The binder covered a surface formed by helices and neighbouring loops, with a mix of charged, polar and hydrophobic side chains. This surface belonged to a twin-arginine translocation signal domain-containing protein from Paracoccaceae, and the binder was an 87-residue minibinder that met it with two helices. Every structure and outcome came from a model's prediction of the interface, and none was measured.

Target sequence: MWWSDRRGFLAAVGAVALAGCGFRPVYGPGGTGRALRNAVRADDPVSRADFQFLHALEDLLGRPTAPRFALDYRIETHERGGGVVQNFGATRVQLFGTLHFTLTDIGTGATLAEGEVAGNTVYSTTGTQLSTMTAAEDAELRLMRMLADSLVTRLYTEPGIPAE

Starting design: SLFERIKRELIRYLRRQIRQNRRDIRQVQREIRQEEREEQQAKEQGKYDRISRLYFKSEKEYLQEKLINNIIELIQNIILLIIVLAL

Here is the predicted structure of the unmutated complex.
Amino acid sequence: MWWSDRRGFLAAVGAVALAGCGFRPVYGPGGTGRALRNAVRADDPVSRADFQFLHALEDLLGRPTAPRFALDYRIETHERGGGVVQNFGATRVQLFGTLHFTLTDIGTGATLAEGEVAGNTVYSTTGTQLSTMTAAEDAELRLMRMLADSLVTRLYTEPGIPAE
Amino acid sequence: SLFERIKRELIRYLRRQIRQNRRDIRQVQREIRQEEREEQQAKEQGKYDRISRLYFKSEKEYLQEKLINNIIELIQNIILLIIVLAL
Repeated sequence: MWWSDRRGFLAAVGAVALAGCGFRPVYGPGGTGRALRNAVRADDPVSRADFQFLHALEDLLGRPTAPRFALDYRIETHERGGGVVQNFGATRVQLFGTLHFTLTDIGTGATLAEGEVAGNTVYSTTGTQLSTMTAAEDAELRLMRMLADSLVTRLYTEPGIPAE
Repeated sequence: SLFERIKRELIRYLRRQIRQNRRDIRQVQREIRQEEREEQQAKEQGKYDRISRLYFKSEKEYLQEKLINNIIELIQNIILLIIVLAL
């Protein structure tokens, strides 16, 4: 399955992310989230995972129109097979990801937060090589969304980040 | 006999898999052509900056890997079919 709108998806996401769907995000009035909104500039992406992560991060924090914080990140993934497979391979694959990050104040150069967040998801292997690769693509996207969500949550609870 | 029935069913299965593999390869080839068109559009619209170049490079490398893996599966199924037919 093709995601032919990935570049247009980045352009459209700003409008959709602002609509919200009825839960209260951590960046409500008066919180640390207001200081992070539109203020986080991440390092340039290199891998497909990096692009997916940044897309998800921009959904949560907006584009960095007035950057105050620099985000240095590194994403590692690995897979582990599980279950019985009719052709001697796994019928389900667990995909694990770890995001290592450092958030720095651009003005002072001070490290405000650093650490790692982790996540995992699962996908089924079935049919042909194409169907398996498509399932893995979807799982990678879900994992990158999970890592971005975890990072934002972690940053919103970080005491060293200015409330402004 | 039981052996002959099993052989016929395996041949039928492999022929179906080979037909599906050929369809899958054509689909990946379409995906490659679509990505190339999108890259050309970005160039024509003046939206082909450094980040865009990295994105298209990454996508094209992945799509080539995807194509190769699907071709390998086709070749594996053809080899297996030849082996079964020789039995």

Each round made changes to the working design, meaning the best binder so far, and was compared with it.

Round 1 combined Asn21Ser, Gln27Phe, Glu31Lys and Tyr55Phe, and the variant ranked far lower. In the starting design, binder Gln27 had rested against target Leu130, and binder Tyr55 against target Arg6 and Phe51, while Asn21 and Glu31 had no consistent partner on the target. The variant could not be placed reliably, so it offered no new contacts to read. The loss could not be assigned to any one change, and all four were dropped.

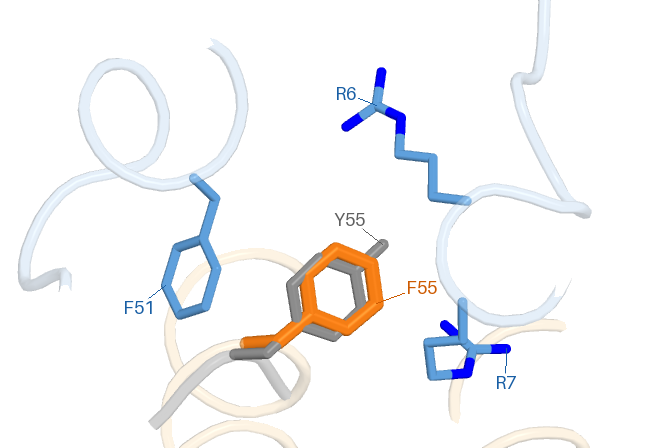
Tyr55Phe overlaid on the earlier pose, with the old side chain in gray, the new one in orange, and target Arg6, Arg7 and Phe51 in blue. Each close-up shows one of several predicted models, with close polar atoms joined by dashes; the description keeps to bonds found in a majority of the models.

Round 2 tested Tyr62Phe, which sharply reduced predicted binding. Binder Tyr62, on the second helix, had lain against target Arg48, Met133 and Glu137 and formed a hydrogen bond to Glu137. With phenylalanine, the model found no convincing arrangement of the complex. Since phenylalanine keeps the ring and lacks only the hydroxyl, that polar group appeared to matter in these charged surroundings. Tyrosine stayed.

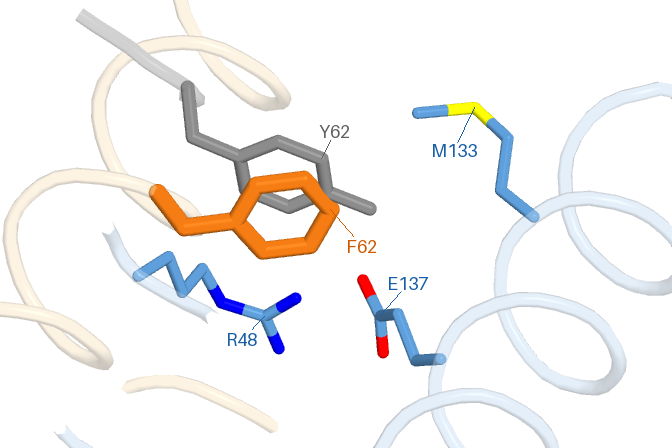
Tyr62Phe beside target Arg48, Met133 and Glu137.

In round 3, Tyr55Glu was computed to be strongly favorable. The tyrosine, on the second helix, had touched target Arg6 and Phe51. Glutamate kept the contact with Phe51 and added a hydrogen bond to target His55. The binder also shifted on the target, and its Glu38 lost both its packing and its salt bridge with target Arg7. Glutamate probably suited the site because its methylene groups could lie against an aromatic ring while its carboxylate reached the histidine, although the shift may have contributed too. This variant became the working design.

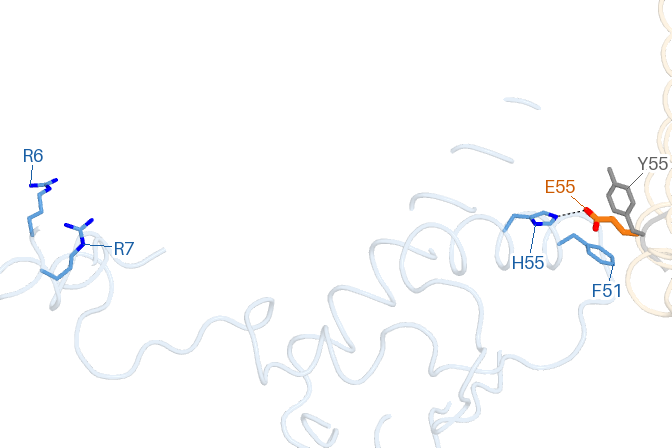
Tyr55Glu with target Arg6, Arg7, Phe51 and His55.

Round 4 introduced Asn77Thr, farther along the second helix, and ranked lower. Neither side chain made a persistent contact with the target, so the contacts did not explain the result. Threonine branches close to the backbone and is often a poor fit within a helix, which was one possible cause. The change was not kept.

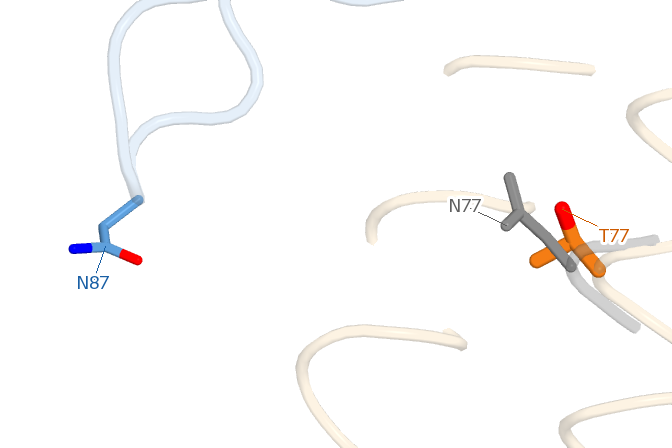
Asn77Thr shown with target Asn87.

Round 5 made Tyr62Phe in the design that now carried Glu55, and predicted binding was greatly reduced. Here the tyrosine had contacted target Arg48, Met133 and Glu137 without a steady hydrogen bond. Phenylalanine still met Arg48 and Glu137 but lost Met133, while binder Val28 and Lys66 picked up contacts with target Leu130. The hydroxyl was thus preferred in both backgrounds, and a single hydrogen bond seemed an incomplete explanation. It may also have helped to position the ring. Tyr62 was retained.

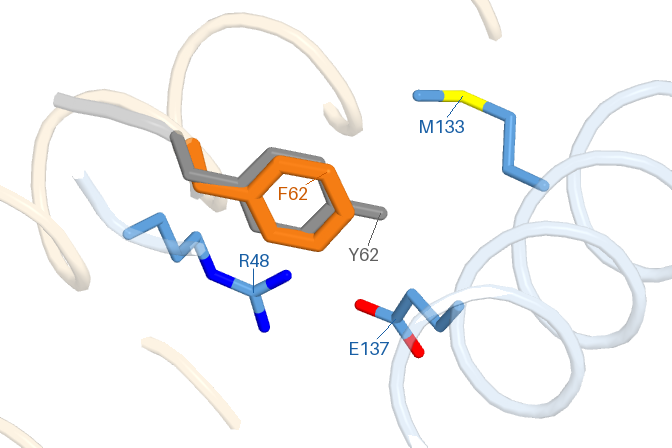
Tyr62Phe and the target residues Arg48, Met133 and Glu137.

The change in round 6, Lys66Ile, was computed to be highly unfavorable. One helical turn from Tyr62, binder Lys66 had run alongside target Met133 and formed a salt bridge with target Glu137. The isoleucine variant had no dependable placement. Lysine offers both a long hydrocarbon stem and a positive tip, a good match for a methionine next to a glutamate, and a shorter, uncharged side chain presumably could not serve both. The working design kept its lysine.

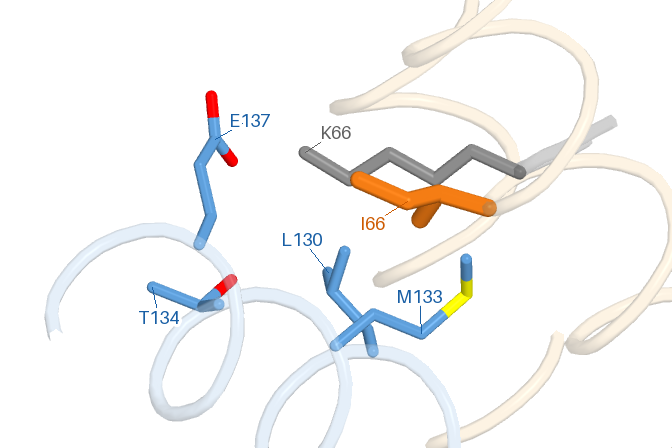
Lys66Ile superimposed on the earlier pose, near target Leu130, Met133, Thr134 and Glu137.

Round 7 tried Leu54Arg, which ranked far below the working design. Binder Leu54, on the second helix, had only grazed target Phe51, yet with arginine there the model could no longer settle on a binding position. So light a contact did little to explain so large a loss. A long, charged side chain may have been hard to accommodate beside the aromatic ring. Leucine remained in place.

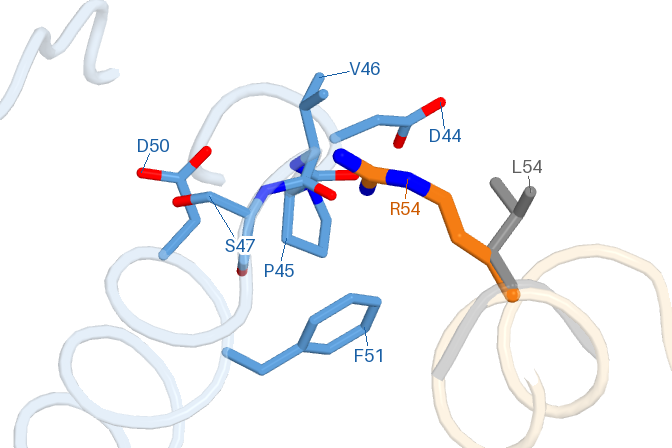
Leu54Arg overlaid on the earlier pose, with target Asp44 through Ser47, Asp50 and Phe51.

With Glu55Thr in round 8, predicted binding fell steeply. Binder Glu55 had leaned on target Phe51 and hydrogen-bonded to target His55, whereas the threonine variant gave no trustworthy complex. Threonine can form hydrogen bonds but was probably too short to make this one. The much larger tyrosine had also ranked below glutamate, which suggested that the site favored a particular combination of reach, flexibility and charge. Glu55 was carried on.

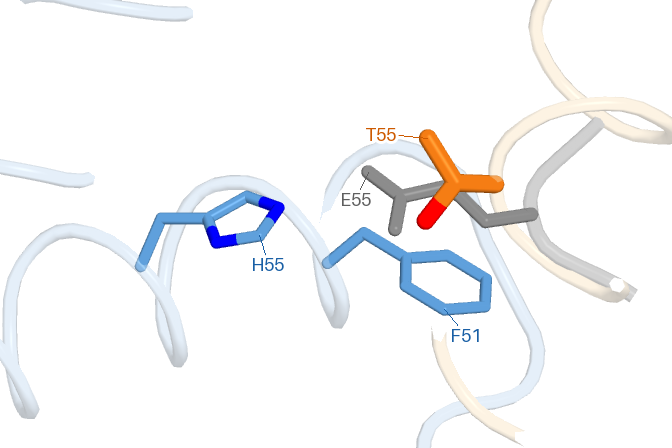
Glu55Thr placed on the earlier pose, beside target Phe51 and His55.

Round 9 made the change Ile51Val, and it ranked much lower. Binder Ile51 had sat against Asp44 and Pro45 in a target loop. Valine is similarly branched and hydrophobic but one carbon smaller, and with it the binder's position became uncertain. The extra reach of isoleucine seemed to be needed to meet the loop, so that even a conservative substitution carried a large cost. Valine was not adopted.

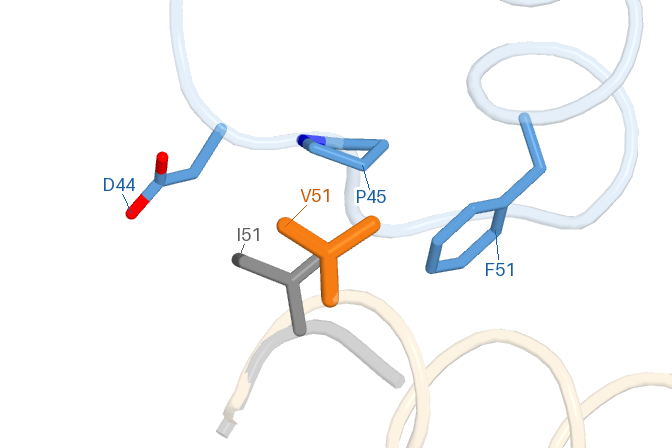
Ile51Val superimposed on the earlier pose, with target Asp44, Pro45 and Phe51.

In round 10, Ser58Ile improved predicted binding. The small serine on the second helix had made only glancing contact with target Arg48. Isoleucine fitted against target Ser47, Arg48 and Phe51, and binder Ile51 and Leu54 now packed against Phe51 as well. The larger hydrophobic side chain appeared to fill a gap and help close a nonpolar cluster around the target's aromatic ring. Ile58 joined Glu55 in the working design.

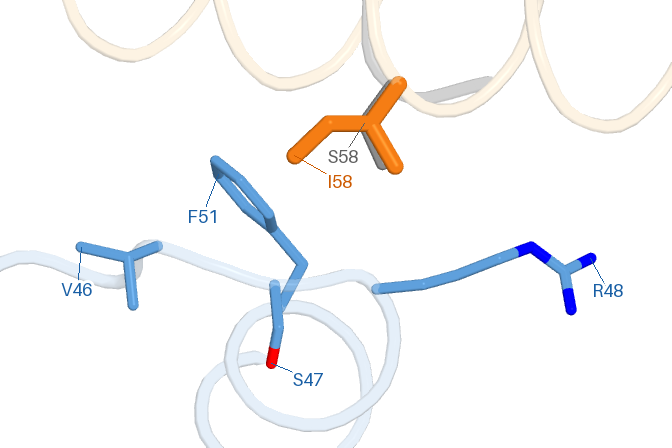
Ser58Ile next to target Val46, Ser47, Arg48 and Phe51.

Round 11 combined Gln17Met, Glu35Ser, Asn69Leu and Ile82Lys, and the set ranked higher. Binder position 17 only brushed target Thr128 both before and after, and positions 35 and 82 had no lasting target contact in either form. At position 69, asparagine had touched target Gln129, while leucine reached both Gln129 and Met133. Hydrophobic packing against the methionine was a plausible source of the gain, but no variant tested that change alone. All four changes entered the working design.

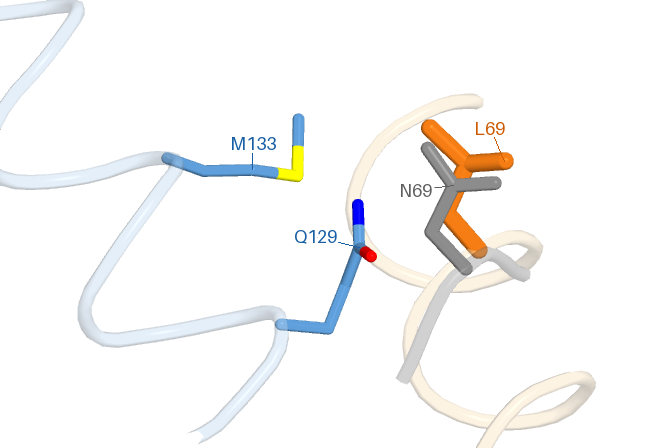
Asn69Leu with target Gln129 and Met133.

Round 12 brought together Met17Glu, Ile58Gln, Leu69Ile and Glu73Val, a combination computed to be very unfavorable. The variant had no reliable position on the target, leaving only the old contacts to interpret. Glutamine put a polar amide where binder Ile58 had met target Ser47, Arg48 and Phe51, and isoleucine altered the shape facing target Gln129 and Met133. Valine could not reproduce the hydrogen bond from binder Glu73 to the backbone of target Gln129, and Glu17 added a charge near target Thr128. Any of these could have contributed, and none was kept.

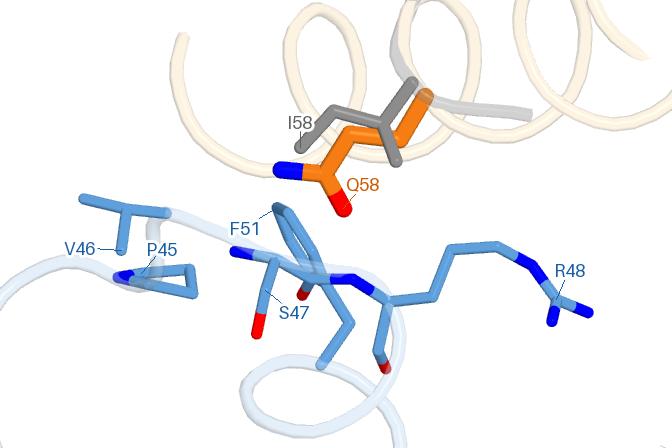
Ile58Gln overlaid on the earlier pose, among target Pro45, Val46, Ser47, Arg48 and Phe51.

Asn70Tyr, in round 13, ranked far lower. Binder Asn70 had nestled against target Gln129 and Leu130 and formed a hydrogen bond to the Leu130 backbone. Tyrosine touched Leu130 and Met133 but did not make that bond. Elsewhere, binder Asp24 lost its hydrogen bond to target Thr128, and binder Gln27 and Leu69 parted from target Leu130 and Gln129, respectively. The bulky ring probably pushed apart a region where a compact amide had fitted close to the target's main chain. Asparagine was retained.

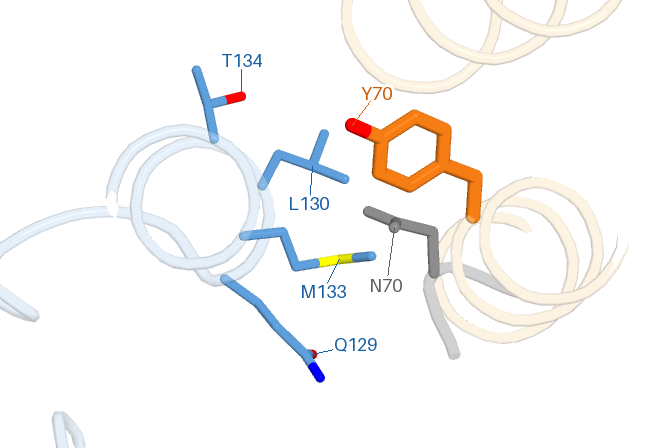
Asn70Tyr beside target Gln129, Leu130, Met133 and Thr134.

Round 14 tested Arg50Gly, and predicted binding was severely reduced. Binder Arg50 had formed a salt bridge with target Asp44, and the glycine variant could not be positioned with any certainty. Glycine removes the charged side chain and also tends to loosen a helix, so either effect might have been responsible. The working design stayed as it was.

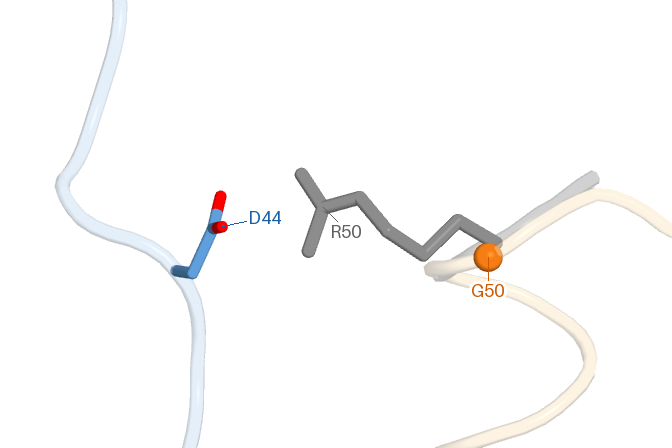
Arg50Gly placed on the earlier pose, with target Asp44.

Round 15 combined Gln27His, Ile51Leu, Glu55Lys and Leu69Glu, and was computed to be strongly unfavorable. Binder Gln27 had contacted target Leu130, and binder Ile51 had met target Asp44, Pro45 and Phe51. Lysine reversed the charge of the side chain that had bonded to target His55, while glutamate put a carboxylate where binder Leu69 had rested on target Gln129 and Met133. Those two changes looked chemically disruptive, but no credible complex emerged and the four effects could not be separated. The set was discarded.

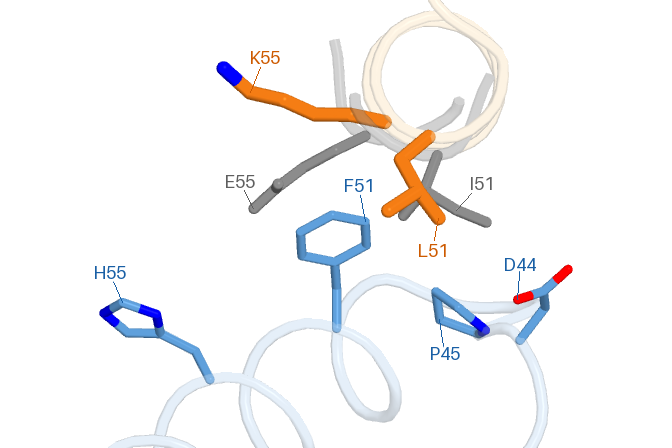
Ile51Leu and Glu55Lys with target Asp44, Pro45, Phe51 and His55.

The best design overall was the one from round 11, which ranked far higher than the start and had a confidently predicted interface. It carried Gln17Met, Glu35Ser, Tyr55Glu, Ser58Ile, Asn69Leu and Ile82Lys.

Final design: SLFERIKRELIRYLRRMIRQNRRDIRQVQREIRQSEREEQQAKEQGKYDRISRLEFKIEKEYLQEKLILNIIELIQNIILLKIVLAL

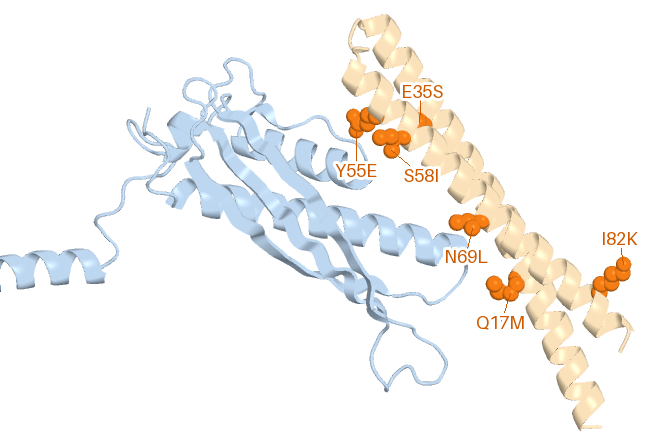
The whole final complex, with the target in pale blue, the binder in pale orange and the side chains that differ from the start as orange spheres.

The predictions favored a binder whose second helix spanned two patches of the target. Around target Phe51, they favored hydrophobic side chains with enough reach, namely binder Ile51, Leu54 and Ile58. Charged residues bordered that cluster, with binder Arg50 paired to target Asp44, binder Glu55 to target His55, and binder Glu59, which was never varied, to target Arg48.

At the patch running from target Thr128 to Glu137, the predictions favored binder Tyr62 and Lys66, each offering a nonpolar surface to target Met133 and a polar tip to Glu137. A compact Asn70 was preferred against the target backbone. Binder Leu69 and Glu73, along with Gln20, Asp24 and Gln27 on the first helix, completed this side of the interface, though none was tested alone.

The changes to avoid, by these predictions, were removing the hydroxyl at binder position 62, replacing the positive side chains at 50 or 66 with the neutral ones tried, shortening Ile51, exchanging Glu55 for tyrosine or threonine, and putting arginine at 54 or a bulky ring at 70. Threonine at 77 carried a smaller predicted cost despite having no steady contact with the target.